A lone methionine sat among the many arginines of our site, a patch of helix, strand and loop on small ribosomal subunit protein bS6 from Tropheryma whipplei. The structures and binding changes we will follow all came from computation, not from observation.

The target sequence: MLGSPLREYELLVSLGSEFEPEAESRVRSLFTPVEPEGVTVKHLDVLGIRKFAYEIKGRNDGVCVVVRFLANAGSIAEIGRQMRLTEDVIRTKLLRVGRK

Our starting point, an 86-residue minibinder: GLFLIIRINADKITDPEIKAVLEAILNAESDGEFLELAAKLLELAEDSDYVEIMMDSDYNGKPEAVKKGDTVYIYVDIEDLEYLKQ

Co-folded model of the target and the binder:
């Protein structure tokens, strides 16, 4: 079986604001289980606390982190599972980079 | 819950296996059949130029496939995918 090629993705994730001091490390830990599969974080940027357009899980804001990374599609599902397992994550949006 | 969204421009499909799986998804008769076909599509579509994979925690609907013009959107609960492997 040939492995799948890596593609570039952008993850926007919001954590509860109380996690701002640890936002980078907490978000990086979502990728640790998939690094053996070749997933590589290219860029991670903690944008700080941002207000949501609407209340989510009882919150009106969260600390927003943007990650650009290389992955195959199977690893995307596993990253999603990691986010589901943690209570830190209140909002997620992930898109493949460069698709129109 | 957290959903994967598989967005496919059906007019641009070049891989006949992907085309067949997509049509089977649109005609799936049970939730189990839908889930297994969606997982297969995700594996087949990793290299494709006409498939976009997204993830969105704001989706509040059910697992389903919806055709809008030339584009099909397939919504899969990530929790269901994890349990499929068990």
């Amino acid at each position: 079986m040939l492995g799948s090629p890596l593609r570039e993705y952008e993850l926007l994730v919001s954590l509860g604001s109380e996690f701002e001091p640890e936002a980078e490390s907490r978000v990086r830990s979502l990728f640790t289980p998939v690094e053996p599969e070749g997933v590589t974080v290219k860029h991670l940027d903690v944008l700080g606390i941002r207000k949501f357009a609407y209340e989510i899980k009882g919150r009106n804001d969260g600390v927003c982190v943007v990650v650009r990374f290389l992955a195959n599609a199977g690893s995307i599902a596993e990253i999603g599972r990691q986010m589901r397992l943690t209570e830190d994550v209140i909002r997620t949006k992930l898109l493949r980079v460069g698709r129109k | 819950g957290l959903f994967l969204i598989i967005r496919i421009n059906a007019d641009k499909i070049t891989d006949p296996e992907i085309k067949a799986v997509l049509e089977a998804i649109l005609n799936a008769e049970s939730d189990g059949e839908f889930l297994e076909l969606a997982a297969k599509l995700l594996e087949l579509a990793e290299d494709s130029d006409y498939v976009e994979i997204m993830m969105d925690s704001d989706y509040n609907g059910k697992p389903e496939a919806v055709k809008k013009g030339d584009t099909v959107y397939i919504y899969v609960d990530i929790e269901d995918l994890e349990y499929l492997k068990q």

That methionine was the target's Met83, and the binder's Met55 rested against it. Every mutation was in the binder, and each variant was compared with the working design, the best up to that point.

## Variant 1

We began with aspartate 47 to glutamate, aspartate 49 to serine, valine 51 to methionine and methionine 55 to phenylalanine, which weakened predicted affinity. Met55 had nestled among the target's Ile76, Gly80, Met83 and Leu94, while the backbones of the two aspartates bonded to its Arg7 and Arg99. The variant could not be placed reliably, so the cause stayed unclear.

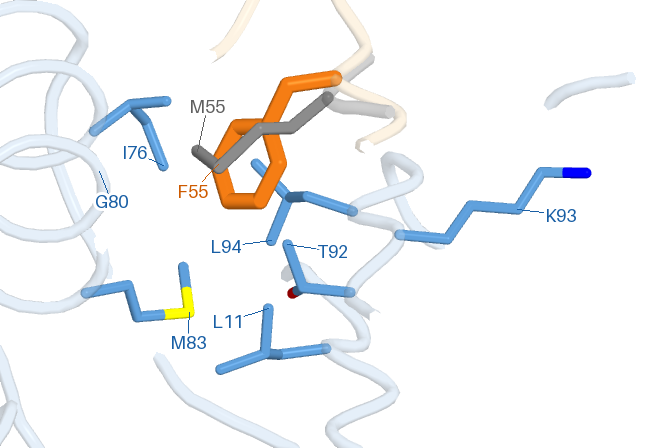
Methionine 55 to phenylalanine near the target's Ile76, Met83 and Leu94, with old side chain gray, new orange and target residues blue. Only one of the repeated predictions is pictured each time, with dashes for its possible hydrogen bonds; the discussion ignores those that don't recur across predictions.

## Variant 2

Isoleucine 78 to leucine likely made the binder neither tighter nor looser. This third-helix residue kept touching the target's Gly80 and traded Arg81 for Ala77, apparently an even exchange between similar hydrophobic side chains.

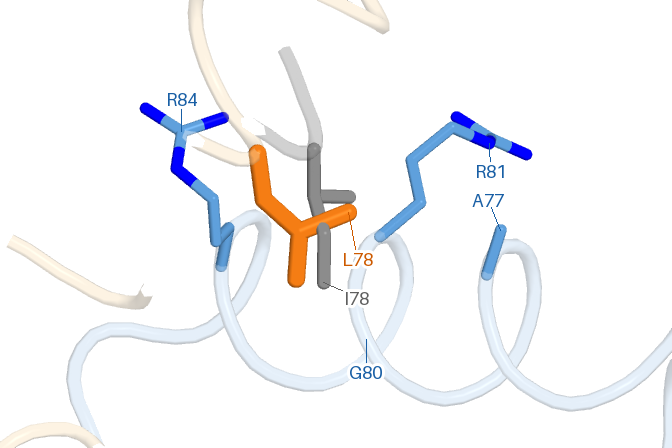
Isoleucine 78 to leucine beside the target's Ala77, Gly80 and Arg81.

## Variant 3

Next came leucine 42 to tyrosine with glutamate 46 to alanine, which helped predicted binding. On the second helix, Leu42 had made no lasting contact, whereas the tyrosine lay against the target's Ala73 and Ala77 and hydrogen-bonded to the Ala73 backbone. Ala46 gave up the glutamate's bonds to the target's Ser4 and Gly74. Small residues leave a helix backbone accessible, which may have suited the tyrosine, though neither mutation was tried alone. Both were carried forward.

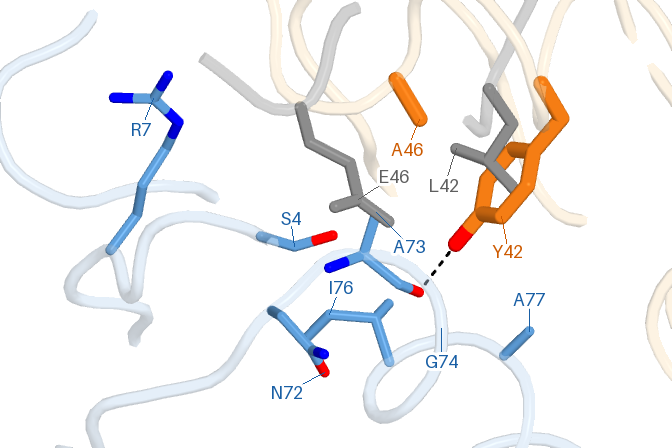
Leucine 42 to tyrosine and glutamate 46 to alanine near the target's Ser4, Ala73 and Ala77.

## Variant 4

Relative to the working design, tyrosine 50 to glutamate probably bound far better. Yet neither residue at this loop position held a contact with the target. Elsewhere, the binder's Tyr42 gained a hydrogen bond to the target's Gly74 backbone, and a backbone bond to the target's Arg7 passed from Asp47 to Ala45. Added negative charge may have suited this arginine-rich site, but that is an inference. We kept the glutamate.

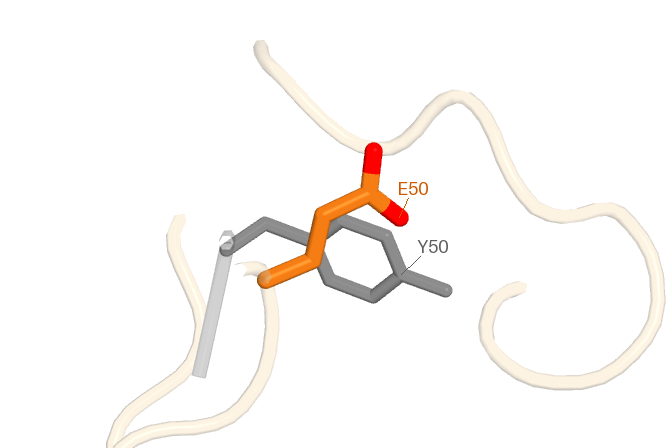
Tyrosine 50 to glutamate, with no target residue near enough to draw.

## Variant 5

Methionine 54 to leucine left predicted affinity about where it was. Both side chains, on the second strand, leaned on the target's Leu95, which seemed to accept either.

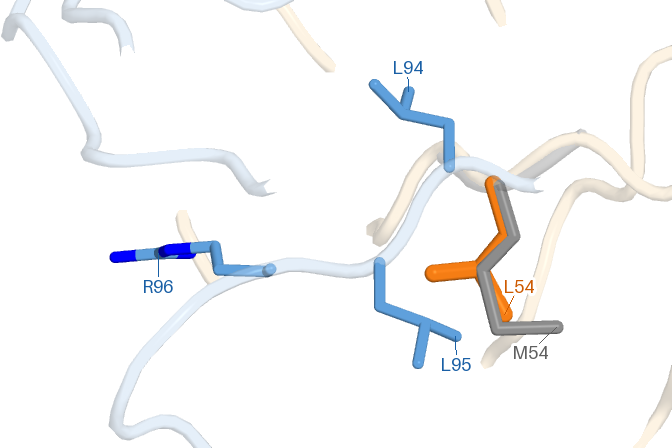
Methionine 54 to leucine beside the target's Leu95.

## Variant 6

Glutamate 82 to arginine was expected to leave the grip about the same. The third helix lost its salt bridge to the target's Arg81 but still touched that residue. A new bridge from the binder's Asp77 to the target's Arg84 may have compensated.

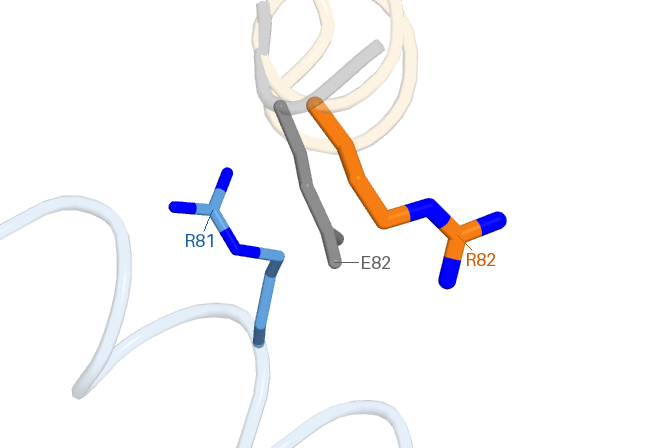
Glutamate 82 to arginine beside the target's Arg81.

## Variant 7

We then came to methionine 55 to arginine, aspartate 56 to serine, aspartate 58 to serine and glutamate 82 to lysine, which hurt predicted binding badly. No dependable complex emerged. Asp58 and Glu82 had formed salt bridges with the target's Arg91 and Arg81. Removing three acids and adding two bases, one at a hydrophobic contact, plausibly clashed with this positive surface.

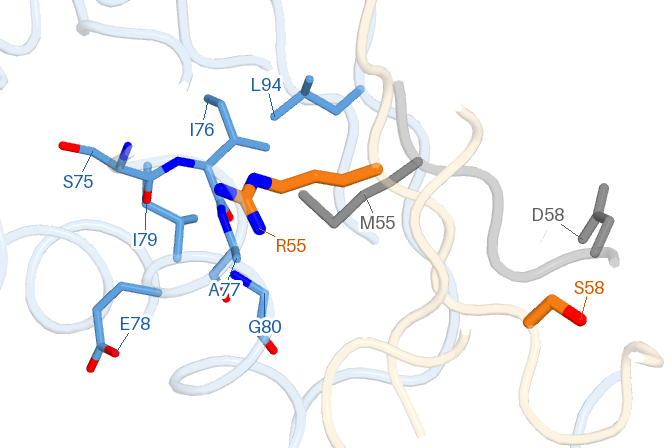
Methionine 55 to arginine and aspartate 58 to serine, laid onto the earlier pose, with the target's Ile76, Gly80 and Leu94.

## Variant 8

With tyrosine 42 to phenylalanine, alanine 46 to leucine, isoleucine 78 to valine and leucine 81 to tyrosine, the binder probably bound far worse. Lacking a hydroxyl, Phe42 lost the hydrogen bonds to the backbone of the target's Ala73, Gly74 and Ala77. Leu46 moved its backbone bond from the target's Asn72 to Ser4, Val78 only grazed the target, and Tyr81 found no stable contact. The hydroxyl was a natural suspect, but it was not isolated.

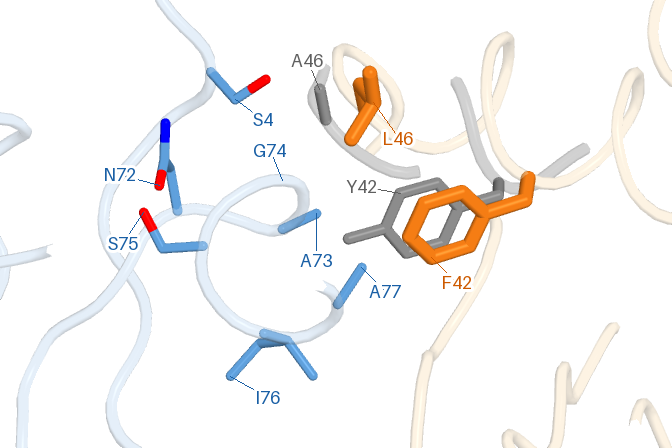
Tyrosine 42 to phenylalanine and alanine 46 to leucine near the target's Ala73, Gly74 and Ala77.

## Variant 9

Isoleucine 53 to valine with methionine 54 to leucine left computed affinity essentially unchanged. These strand neighbors still met the target's Ile76 and Leu95 respectively, so slightly shorter hydrophobic side chains apparently sufficed.

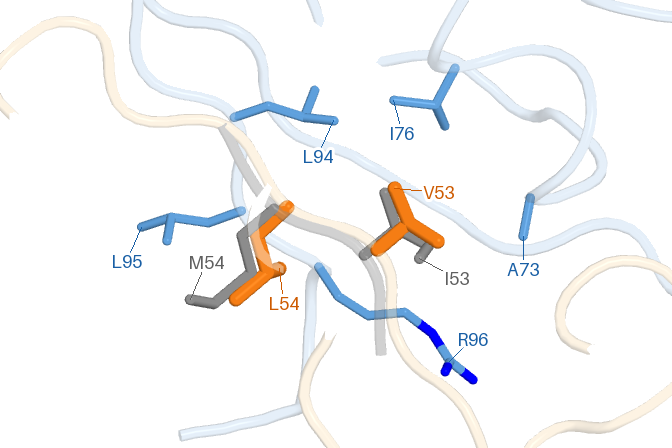
Isoleucine 53 to valine and methionine 54 to leucine near the target's Ile76 and Leu95.

## Variant 10

Glutamate 36 to alanine, glutamate 52 to aspartate, methionine 54 to leucine and isoleucine 78 to leucine likely made a tighter binder. On the second strand, Glu52 had paired with the target's Arg99, and Asp52 bridged both Arg96 and Arg99. Leu78 added the target's Ala77 and Arg84 to its Gly80 contact, Leu54 stayed on Leu95, and position 36 remained out of contact. Each leucine had been neutral alone on an earlier design, which made the aspartate a plausible, unproven contributor. All four went forward.

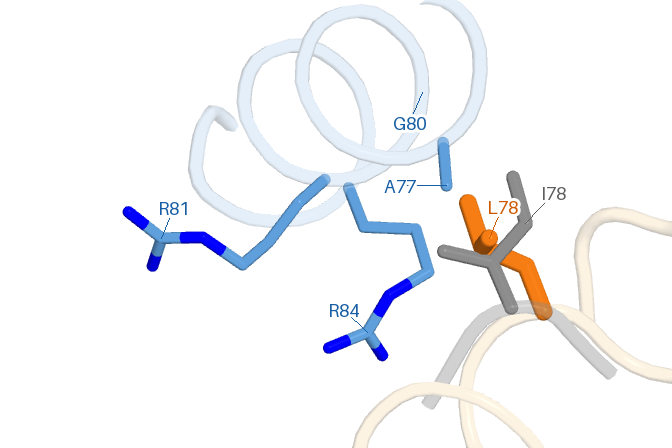
Isoleucine 78 to leucine with the target's Ala77, Gly80 and Arg84.

## Variant 11

Binding was modelled for leucine 2 to isoleucine, arginine 7 to glutamate, alanine 10 to leucine and valine 51 to isoleucine, which together neither helped nor hurt. Ile2 left the target's Gly80 for Met83 and Thr92 while keeping Arg84, and Ile51 gained a backbone bond to the target's Arg7. The binder's Glu7 and Leu10 made no lasting contact. New contacts evidently did not guarantee a gain.

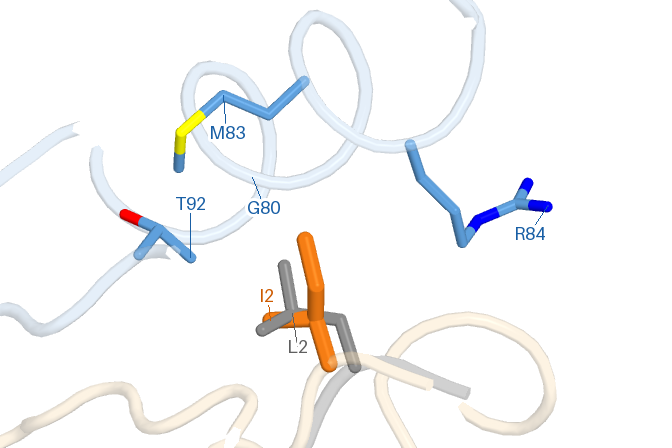
Leucine 2 to isoleucine near the target's Met83, Arg84 and Thr92.

## Variant 12

Against the working design, leucine 4 to methionine, tyrosine 42 to tryptophan, serine 48 to tyrosine and methionine 55 to phenylalanine probably bound much worse. Trp42 still touched the target's helix but lost the tyrosine's backbone hydrogen bonds. Phe55 reached further, to the target's Leu11, Ile76 and Lys93, while positions 4 and 48 changed little in their contacts. The lost bonds, or crowding by larger rings, may have outweighed the extra packing.

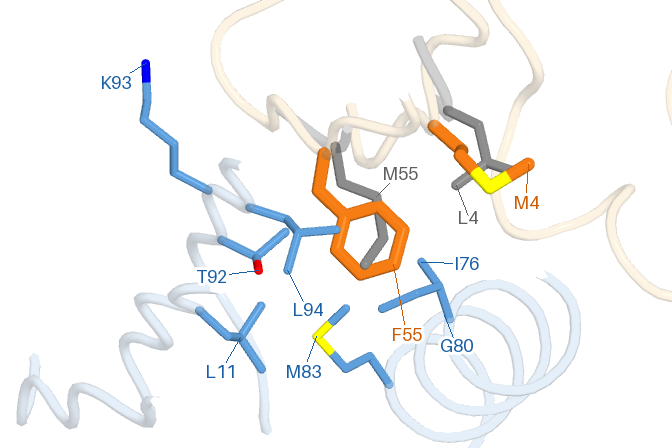
Methionine 55 to phenylalanine and leucine 4 to methionine, with the target's Leu11, Ile76 and Met83.

## Variant 13

Glycine 1 to proline, leucine 2 to isoleucine, isoleucine 53 to valine and proline 63 to asparagine improved predicted affinity. Ile2 again shifted onto the target's Met83 and Thr92, Val53 stayed on Ile76, and the binder's Met55 regained Ile76. Positions 1 and 63 touched nothing consistently. Since Ile2 and Val53 had each appeared in neutral variants, the contacts did not really explain the gain. We carried all four forward.

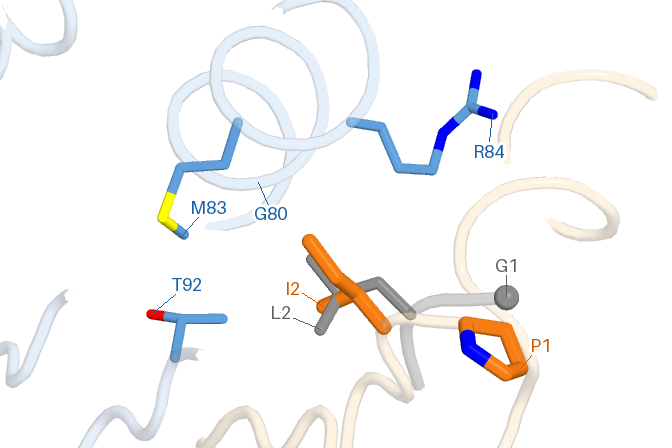
Glycine 1 to proline and leucine 2 to isoleucine, with the target's Met83, Arg84 and Thr92.

## Variant 14

Arginine 7 to glycine with glutamate 79 to aspartate likely made a looser binder. The binder's Arg7 had hydrogen-bonded to the target's Lys100 backbone, and glycine lost that bond and may have loosened the first strand. The shorter Asp79 kept its salt bridge to the target's Arg84 but no longer lay against it. Either could have mattered.

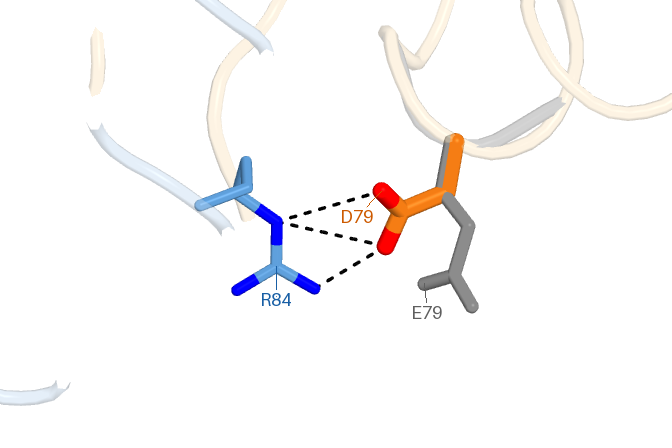
Glutamate 79 to aspartate beside the target's Arg84.

## Variant 15

Next was leucine 54 to tyrosine, which sharply hurt predicted binding. The tyrosine still touched the target's Leu95, so no lost contact accounted for this. Since methionine and leucine both served here, a bulky, polar-tipped ring perhaps fitted poorly.

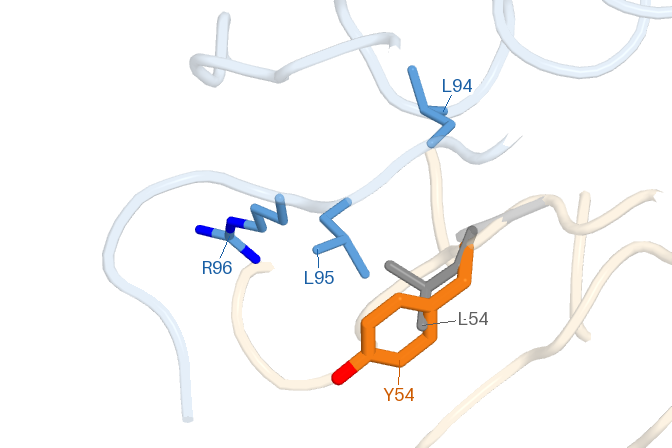
Leucine 54 to tyrosine beside the target's Leu95.

## Variant 16

With aspartate 49 to glutamine and glutamate 82 to tryptophan, the binder probably bound far worse. From its loop, Asp49 had formed salt bridges with the target's Arg7, Arg96 and Arg99, and neutral glutamine kept hydrogen bonds but none of the bridges. Trp82 lost the bridge to the target's Arg84. Position 82 had earlier tolerated arginine, so suspicion fell more on position 49.

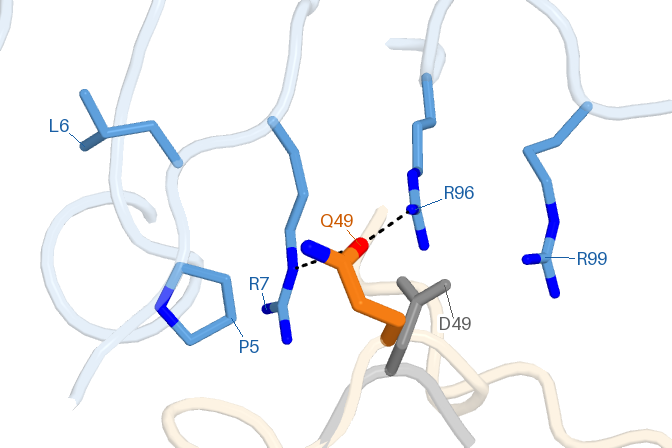
Aspartate 49 to glutamine among the target's Arg7, Arg96 and Arg99.

## Variant 17

Serine 48 to tryptophan with aspartate 49 to tyrosine greatly weakened predicted affinity, and the binder's placement became uncertain. Ser48 had bonded through its backbone to the target's Arg7. Two large rings plausibly crowded this loop, while the charge facing the arginines was gone again.

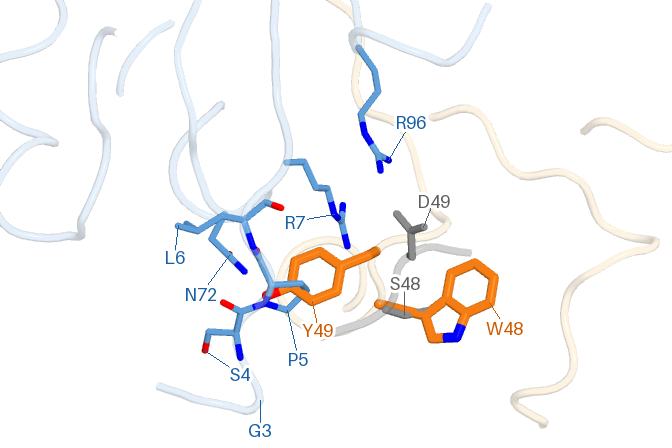
Serine 48 to tryptophan and aspartate 49 to tyrosine, laid onto the earlier pose, near the target's Arg7 and Arg96.

## What the target asked for

The best design overall was variant 13, which built on variants 3, 4 and 10. It was predicted to bind far better than the start, with a confidently modelled interface.

Its sequence: PIFLIIRINADKITDPEIKAVLEAILNAESDGEFLALAAKLYELAADSDEVDVLMDSDYNGKNEAVKKGDTVYIYVDLEDLEYLKQ

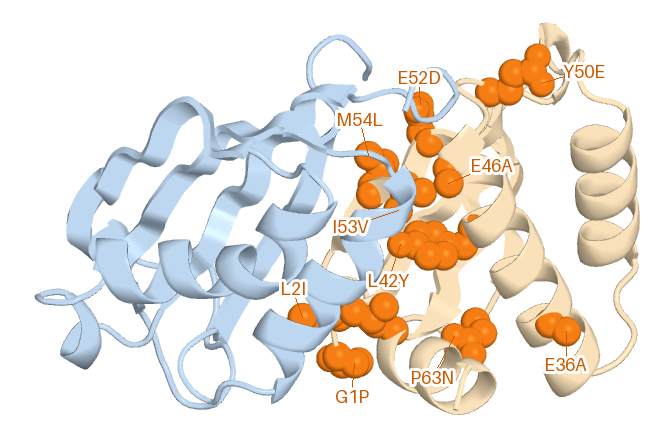
The whole final complex, target pale blue and binder pale orange, with side chains that differ from the start as orange spheres.

The predictions favored acidic side chains toward the target's arginines: the binder's Asp49 and Asp52 at Arg96 and Arg99, Asp58 at Arg91, and Glu79 and the more replaceable Glu82 at Arg84. Glutamate at 50 was favored even without a direct contact.

They also favored tyrosine at binder position 42, bonding to the target's helix backbone, with a small alanine at 46. Medium-sized hydrophobic residues suited positions 2, 53, 54, 55 and 78, with Met55 packed against the target's Met83 and paired backbone to backbone with its Leu94.

The clearest thing to avoid was tyrosine at 54. On the less certain evidence of combined mutations, the predictions also argued against losing the charge at 49 or the hydroxyl at 42, against large rings at 48, and against arginine or phenylalanine at 55.